The target was a bacterial nucleotidyltransferase family protein.

Target sequence: MNRDFVEMLCALSETGAEFIIVGAHALAAHGHPRATGDLDIWIRPGAENAGRVLRALRKFGAPLLDLTQSDLIRPGTVFQIGTAPSRIDILTTITGVSWEQAWPRRLTVQIEGLEVAVLGREDLVANKRATGRARDRADLILLSEQEE

Starting minibinder sequence: RKYGEDDKVMLLQPLGEHTFKISDVRKGKSITVTMSNVTFDELEEMFKIYTLAEIAAILKARQ

Predicted structure:
Amino acid sequence: MNRDFVEMLCALSETGAEFIIVGAHALAAHGHPRATGDLDIWIRPGAENAGRVLRALRKFGAPLLDLTQSDLIRPGTVFQIGTAPSRIDILTTITGVSWEQAWPRRLTVQIEGLEVAVLGREDLVANKRATGRARDRADLILLSEQEE
Amino acid sequence: RKYGEDDKVMLLQPLGEHTFKISDVRKGKSITVTMSNVTFDELEEMFKIYTLAEIAAILKARQ
């Protein structure tokens, strides 16, 4: 995993932020690696967690200027920093899956000595179905071939 | 330093059913987008690829 990605995950963990890796890196964690530059991080809704995430972004050294805690609470927010291959997205929602559904079903993995939550297989399928782009339909085929 | 002048720092926020705000966080500038002429998938893709100024120009040309 990219060094900037590991540093971000470490910063989030150190502040106690609750988050779930989604997108291409979640697909890779389920055995279907693809070339991608993006690390997509879904954060738990709520003021306390948004505050922890904001502190983690400051520790990481992200240029935050006008970014507020309220921005990280608002559903549908996407905050993006960097350029490929080190691009990181912070998301407050994903399509087709609620936090309350996803959290108890998460996959826990080890990344560079960190225990990290990844979107569970069923919720990754639900997310891909709800989004429905050509790439998402291809990903669904891969996930269905690795039943159970 | 990881994030220099050339690094993208942008924010996408929903404001309503069909309305989104796209901000360049470093410059404190923003535009508002109404979805009547752009699908959400197109907007998200533009958000991932382009600068704020480029997105504004693309949307203006699509009127």
């Amino acid at each position: 995993m990219n060094r900037d990605f590991v540093e971000m995950l470490c910063a989030l963990s150190e502040t106690g932020a609750e988050f779930i890796i989604v997108g291409a890196h979640a697909l890779a964690a389920h055995g279907h690696p693809r070339a991608t530059g993006d690390l997509d991080i879904w954060i738990r809704p709520g003021a306390e967690n948004a505050g922890r995430v904001l502190r983690a972004l400051r520790k990481f050294g992200a240029p935050l200027l006008d970014l507020t805690q309220s921005d990280l609470i608002r559903p549908g927010t996407v905050f993006q920093i960097g350029t490929a291959p080190s691009r990181i997205d912070i998301l407050t929602t994903i399509t087709g899956v609620s936090w309350e559904q996803a959290w108890p079903r998460r996959l826990t993995v080890q990344i560079e000595g960190l225990e990290v939550a990844v979107l569970g297989r069923e919720d990754l399928v639900a997310n891909k179905r709800a989004t429905g782009r050509a790439r998402d339909r291809a990903d669904l085929i891969l996930l269905s071939e690795q039943e159970e | 330093r990881k994030y220099g002048e050339d690094d993208k720092v942008m924010l996408l926020q929903p404001l309503g059913e069909h309305t989104f705000k796209i901000s360049d966080v470093r410059k404190g500038k923003s535009i508002t987008v109404t979805m009547s002429n752009v699908t959400f998938d197109e907007l998200e893709e533009m958000f991932k690829i382009y600068t704020l100024a480029e997105i504004a120009a693309i949307l203006k040309a699509r009127q």

Nothing here was measured: all structures and effects on binding are computed predictions.

## Mutant 1: M10->N

M10, in the binder's first strand, made a backbone-to-backbone hydrogen bond with target Q80. By prediction, the M10->N mutant may well have bound as tightly as the starting design, which remained the parent.

N10 kept that bond. Elsewhere, binder Y3 gained contact with target D4 and S86, while binder K8 lost its hydrogen bond to target Q80. The change was probably tolerated because this position met the target through its main chain.

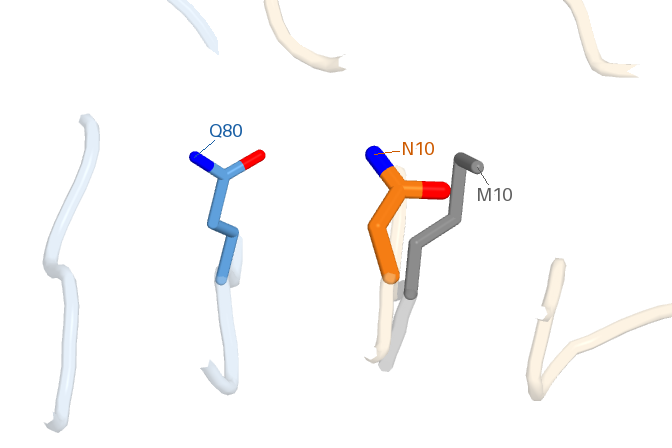
M10->N beside target Q80, with the old side chain in gray, the new one in orange and the target in blue. Here and below, any dashes link polar atoms that lie close in one sampled model; the description keeps to bonds found in a majority of the models.

## Mutant 2: E44->H

E44, in the binder's first helix, had no lasting contact with the target. The model suggested that E44->H left affinity higher than before, and this mutant became the parent.

H44 lay against target V78, D89 and L91 and hydrogen-bonded to D89. Nearby, binder F40 reached target V78, and binder K48 formed a salt bridge with target D38. Histidine probably suited this mixed patch because its ring can cover nonpolar side chains while donating a hydrogen bond to an aspartate, which glutamate would repel.

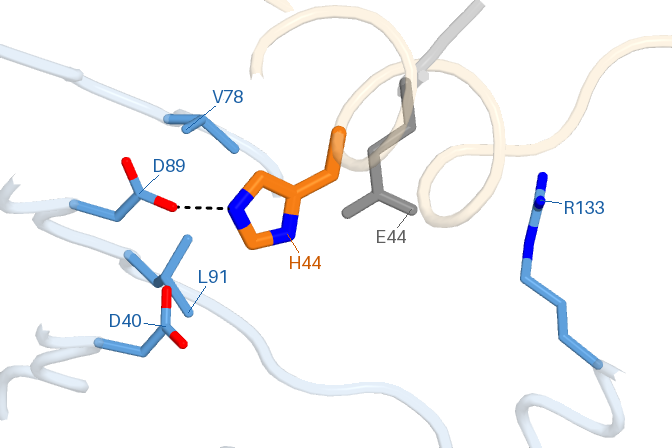
E44->H with target D40, V78, D89, L91 and R133.

## Mutant 3: K48->D

Binder K48, a helical turn further on, formed a salt bridge with target D38 and rested against target R87. Built from the parent, the K48->D mutant was predicted to bind neither more strongly nor more weakly, and was not kept.

D48 formed a salt bridge with target R87 and a hydrogen bond with Q80, but sat near the target's acidic D38 and D89. On a surface carrying both charges, attraction and repulsion may have cancelled.

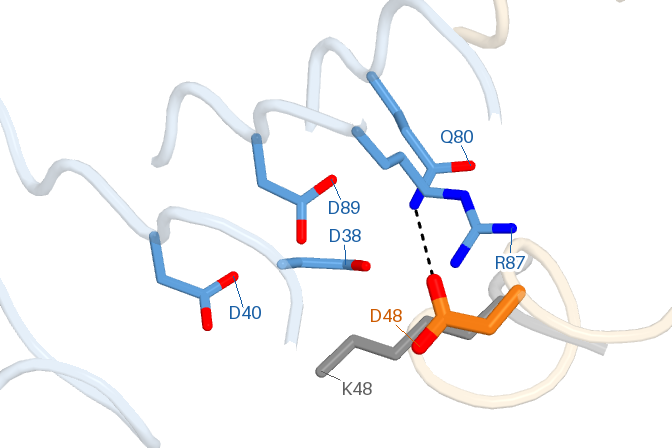
K48->D among target D38, D40, Q80, R87 and D89.

## Mutant 4: M10->F

In the parent, M10 still held target Q80 backbone to backbone. Judged by the model, M10->F may well have bound less tightly than the parent, so methionine stayed.

F10 retained the backbone bond, and the contacts did not explain the decline. Possibly a rigid ring was harder to accommodate here than methionine or asparagine.

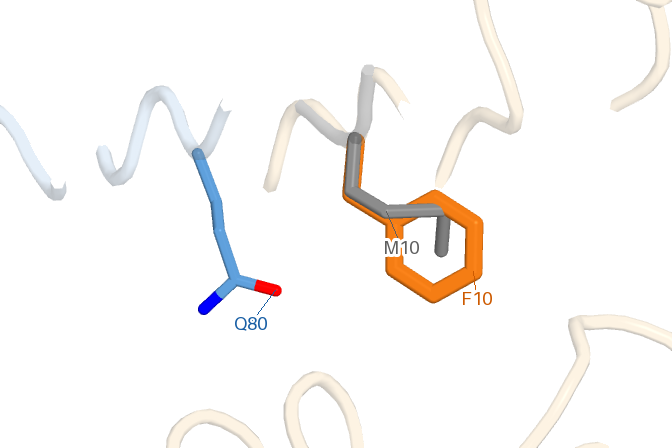
M10->F beside target Q80.

## Mutant 5: K2->H + Y3->Q

In the binder's N-terminal loop, K2 had no stable partner, whereas Y3 touched target D4, F60, I81, G82, S86 and I88 and hydrogen-bonded to the S86 backbone. The model suggested that K2->H + Y3->Q left affinity about where it was, and the parent was retained.

H2 only grazed target F60 and G61, and Q3 only brushed target D4. Losing the tyrosine's contacts at no evident cost suggested that this loop contributed less than its footprint implied, although neither change was tested separately.

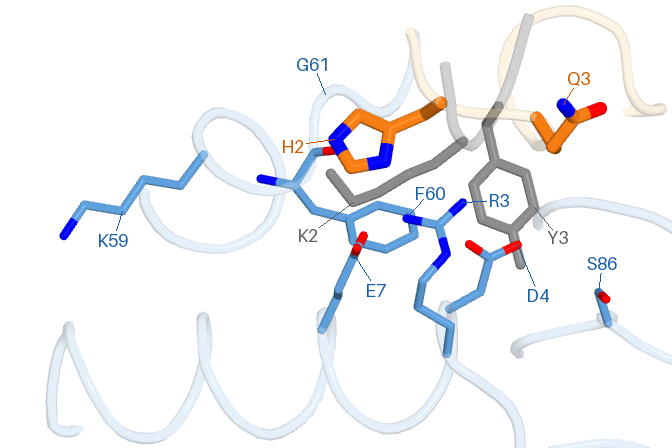
K2->H + Y3->Q near target D4, F60, G61 and S86.

## Mutant 6: F47->M

F47, on the binder helix, lay against V78 and Q80 of a target strand. The F47->M mutant was predicted to be a stronger binder than its parent, and the change was carried forward.

M47 kept both contacts and added a hydrogen bond from its backbone to target Q80, while binder K48 gained a salt bridge with target D40. A less bulky, nonaromatic side chain may have let the helix settle more comfortably against the target.

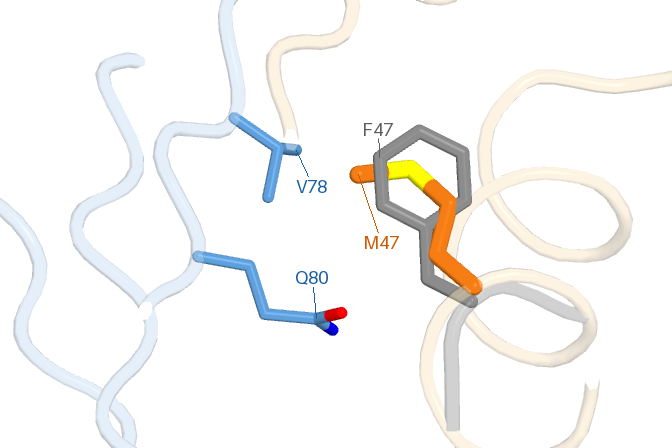
F47->M against target V78 and Q80.

## Mutant 7: V25->L

V25, in a binder loop, touched L65 in a target loop. Taken alone, V25->L may well have tightened binding, according to the prediction, and this mutant became the parent.

L25 touched the same leucine, and binder Y3 picked up a contact with target P63. With no new partner at position 25, the contacts explained little, but a longer hydrophobic side chain plausibly met target L65 more snugly.

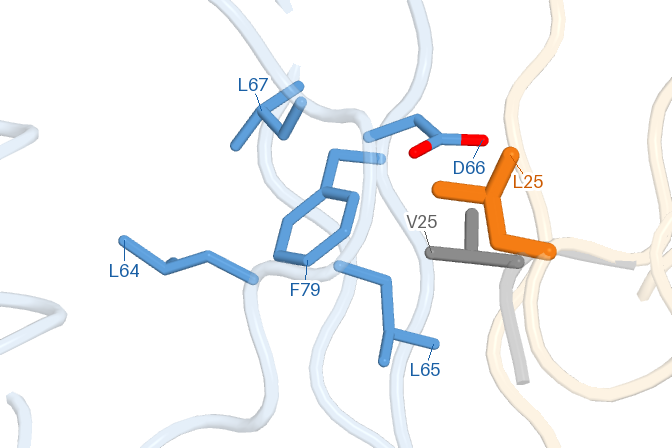
V25->L near target L64, L65, D66, L67 and F79.

## Mutant 8: F40->I

F40, on the binder helix, covered target G76 and V78. In the model, F40->I left affinity essentially unchanged, so the parent kept phenylalanine.

I40 reached target G76 but not V78. Small adjustments elsewhere, including binder L11 meeting target L67 and binder H44 leaning on target D89, may have compensated for the shorter reach.

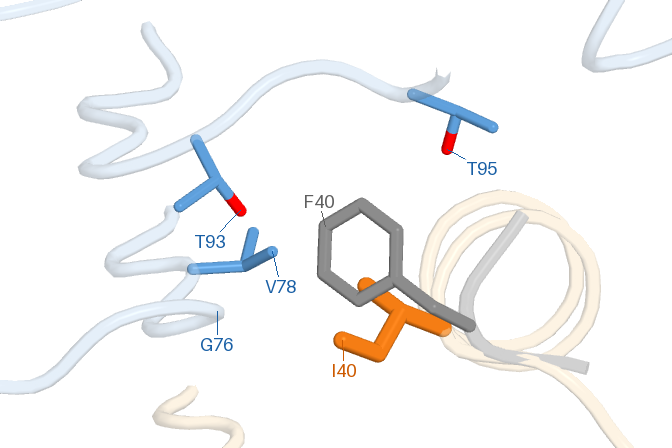
F40->I with target G76, V78, T93 and T95.

## Mutant 9: E45->D + M47->R

On the binder helix, E45 made only glancing contact with target R133 and R135, while M47 sat against target V78 and Q80. Built from the parent, E45->D + M47->R was predicted to be by far the weaker binder and was dropped.

The new contacts looked attractive: D45 formed salt bridges with both target arginines, and R47 added a hydrogen bond to target Q80 and a salt bridge with target D89. However, binder H44 lost its hydrogen bond to D89 and its hold on target V78 and L91, and binder K48 came near the like charge of target R87. R47 may have competed with H44 for the aspartate, though the loss could not be assigned to either change alone.

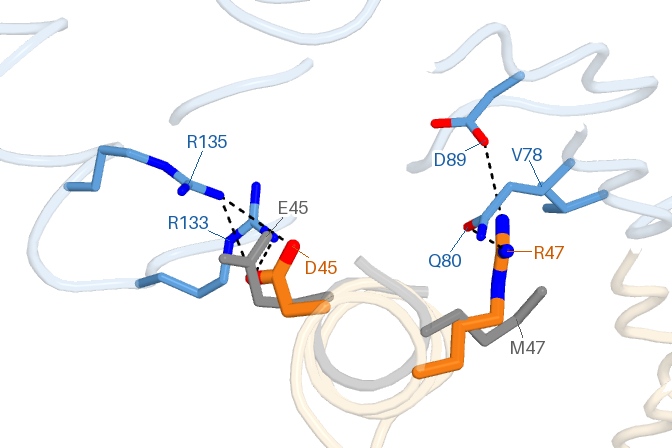
E45->D + M47->R with target V78, Q80, D89, R133 and R135.

## Mutant 10: R1->E

R1, the binder's first residue, met target D4 through a salt bridge and a backbone hydrogen bond. As modelled, R1->E may well have bound as tightly as the parent, which stayed in place.

E1 made no persistent target contact. Chain ends are often mobile and exposed to water, so the original salt bridge was probably worth little.

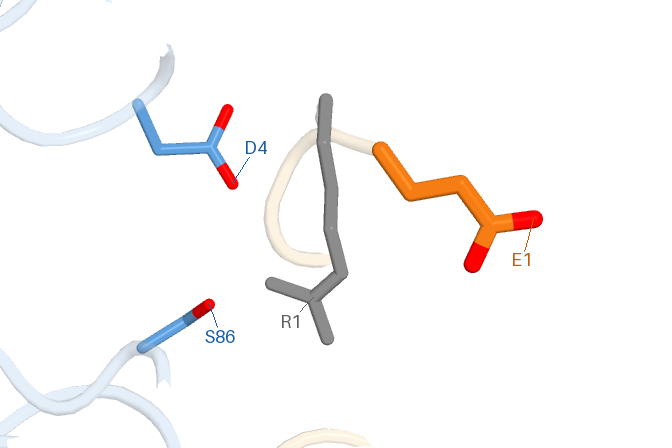
R1->E near target D4 and S86.

## Mutant 11: L11->N + K48->Y

L11, in the binder strand, rested on target F79. Binder K48 formed salt bridges with target D38 and D40 and a backbone hydrogen bond to target R87. The model suggested that L11->N + K48->Y left affinity far lower than before, and neither change was kept.

N11 merely skimmed target F79 and its surroundings. Y48 kept the bond to R87 and hydrogen-bonded to target D40 and D89, but could not form salt bridges. Loss of the strand's hydrophobic contact, loss of the helix's charge, or both could have been responsible.

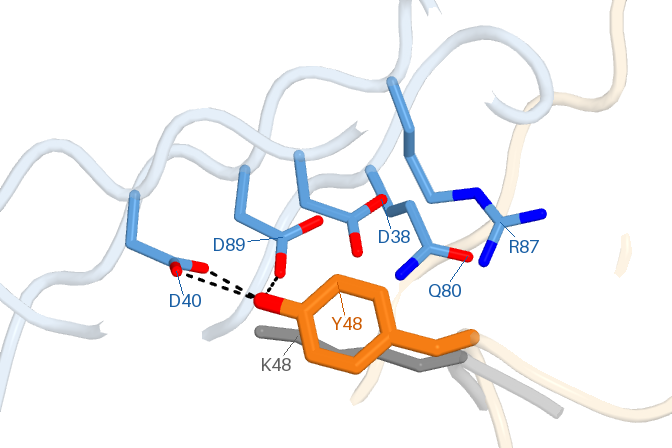
K48->Y among target D38, D40, Q80, R87 and D89.

## Mutant 12: M47->I

Binder M47 contacted target V78 and Q80. Compared with the parent, M47->I was computed to be neither a stronger nor a weaker binder, so methionine remained.

I47 kept both contacts. Binder K48 lost its salt bridge with target D40, while other contacts appeared, including binder L25 with target F79. A medium-sized hydrophobic side chain seemed sufficient here, whether branched or not.

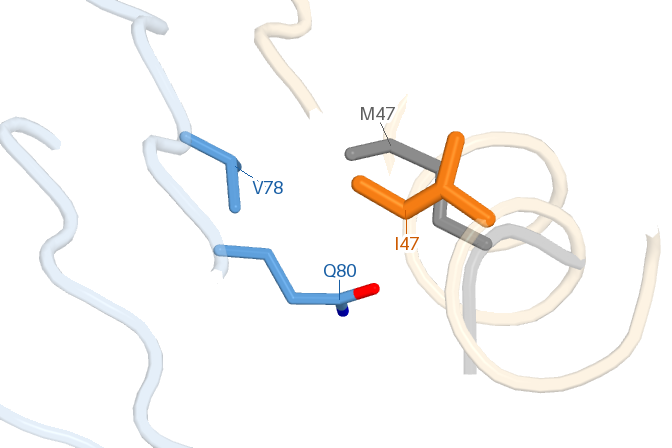
M47->I against target V78 and Q80.

## Mutant 13: L12->E

L12, in the binder strand, lay against target V78 and shared a backbone-to-backbone hydrogen bond with it. Taken alone, L12->E may well have bound far less tightly than the parent, by prediction, and it was discarded.

E12 lost both interactions and only brushed target R74 and G76. A new backbone hydrogen bond from binder D41 to target R133 did not make up the difference. A carboxylate is costly to bury against valine, and it probably pulled this part of the strand out of its pairing.

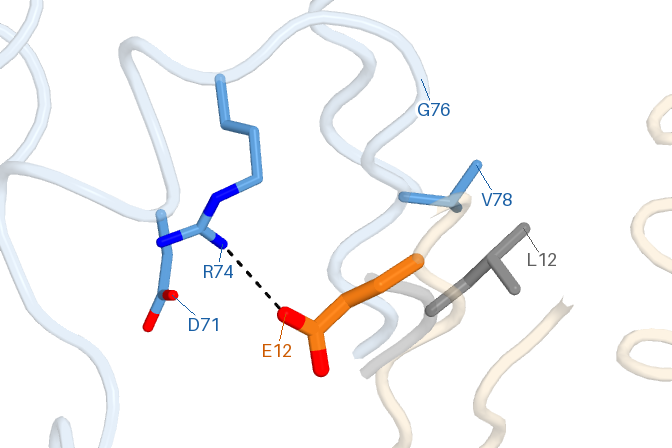
L12->E near target D71, R74, G76 and V78.

## Mutant 14: L25->F

Binder L25 leaned on target L65. The model suggested that L25->F left affinity about where it was, and leucine was retained.

F25 spread across target L65, D66, L67 and F79, but binder M47 slipped off target V78 and binder K48 no longer rested against target R87. The wider contact in the loop may have been offset by these losses along the helix.

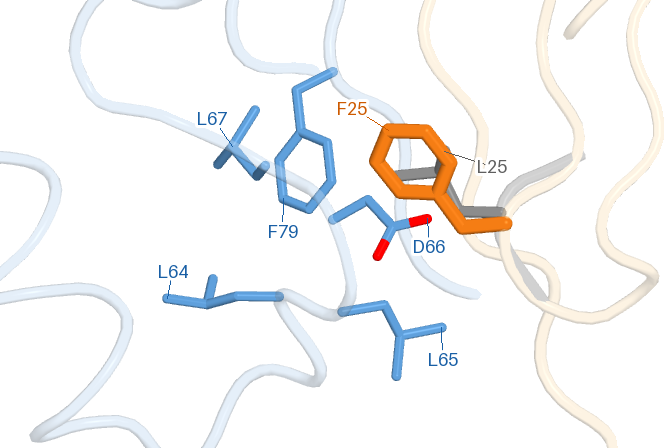
L25->F near target L64, L65, D66, L67 and F79.

## Mutant 15: P14->N + K48->R

P14, in the binder strand, touched target R74 and G76. Binder K48 formed salt bridges with target D38 and D40 and also contacted R87. Built from the parent, P14->N + K48->R was predicted to be the stronger binder, and both changes were carried forward.

N14 formed a backbone-to-backbone hydrogen bond with target G76, extending the strand pairing, perhaps because it supplied the backbone NH that proline lacks. R48 formed salt bridges with target D40 and D89 while still touching D38 and R87, as might be expected of a broad guanidinium group among aspartates. Either change, or both, could have produced the gain.

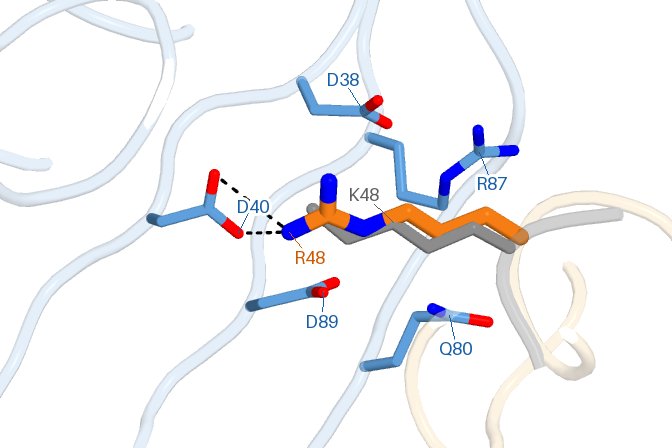
K48->R among target D38, D40, Q80, R87 and D89.

## Mutant 16: D7->L

D7, in the loop before the binder strand, touched target G82. By prediction, D7->L may well have bound as tightly as the parent, and it was not adopted.

L7 also reached target P63 and T83, and binder R1 engaged target E7 and F60. Meanwhile, binder Y3 withdrew from target D4, F60 and I81. The loop seemed to have exchanged one set of contacts for another of similar value.

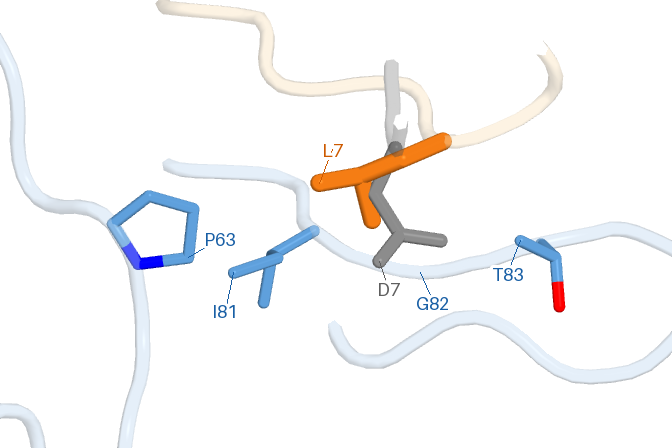
D7->L with target P63, I81, G82 and T83.

## Mutant 17: L11->M

Binder L11 sat against target F79. The model suggested that L11->M left affinity much as before, so the parent stood.

M11 touched target D71 and T77 instead. Being similar to leucine in size and hydrophobicity, methionine probably found a comparable resting place.

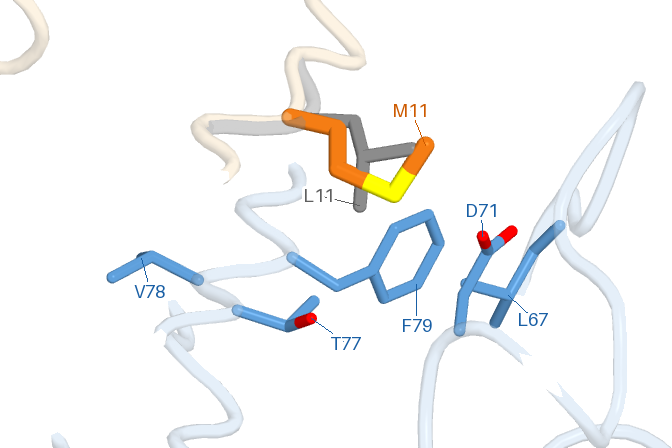
L11->M near target L67, D71, T77, V78 and F79.

## What the predictions favored

The best design was mutant 15, which carried P14->N + V25->L + E44->H + F47->M + K48->R relative to the start. It was predicted to bind far better than the starting design, and its interface was modelled with confidence.

Final sequence: RKYGEDDKVMLLQNLGEHTFKISDLRKGKSITVTMSNVTFDELHEMMRIYTLAEIAAILKARQ

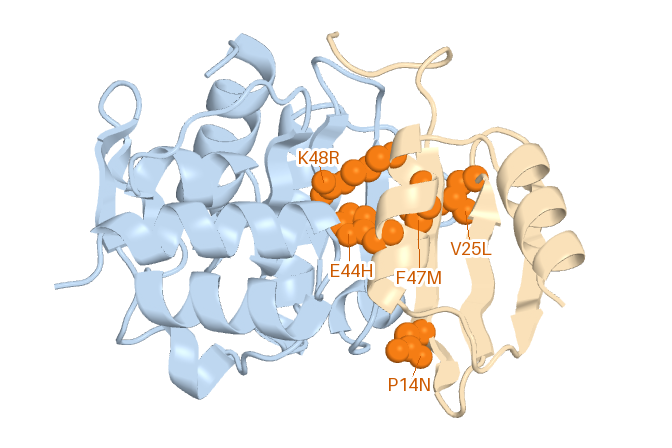
The final complex, with the target in pale blue, the binder in pale orange and the side chains that differ from the start as orange spheres.

The predictions favored a binder strand paired with the target's backbone, with binder K8, M10, L12 and N14 bonded to target G82, Q80, V78 and G76, respectively. Along it, they favored hydrophobic leucine at position 12, where glutamate was very costly, and accepted leucine or methionine at 11. Position 10 tolerated methionine or asparagine, but phenylalanine fared worse. At binder loop position 25, beside target L65, leucine outperformed valine, and phenylalanine added nothing further.

On the binder helix, they favored histidine at 44, spanning target V78, D89 and L91, and a medium-sized hydrophobic residue such as methionine or isoleucine at 47. Arginine at 48 faced the target's aspartates, but its benefit was seen only together with N14, and an aspartate there had done about as well as lysine. The pairs to avoid were L11->N + K48->Y, which gave up hydrophobic contact and charge, and E45->D + M47->R, which gained salt bridges at the expense of H44's contacts. Changes at binder positions 1, 2, 3 and 7 made little predicted difference, suggesting that the strand and helix, supported by position 25, carried the interface.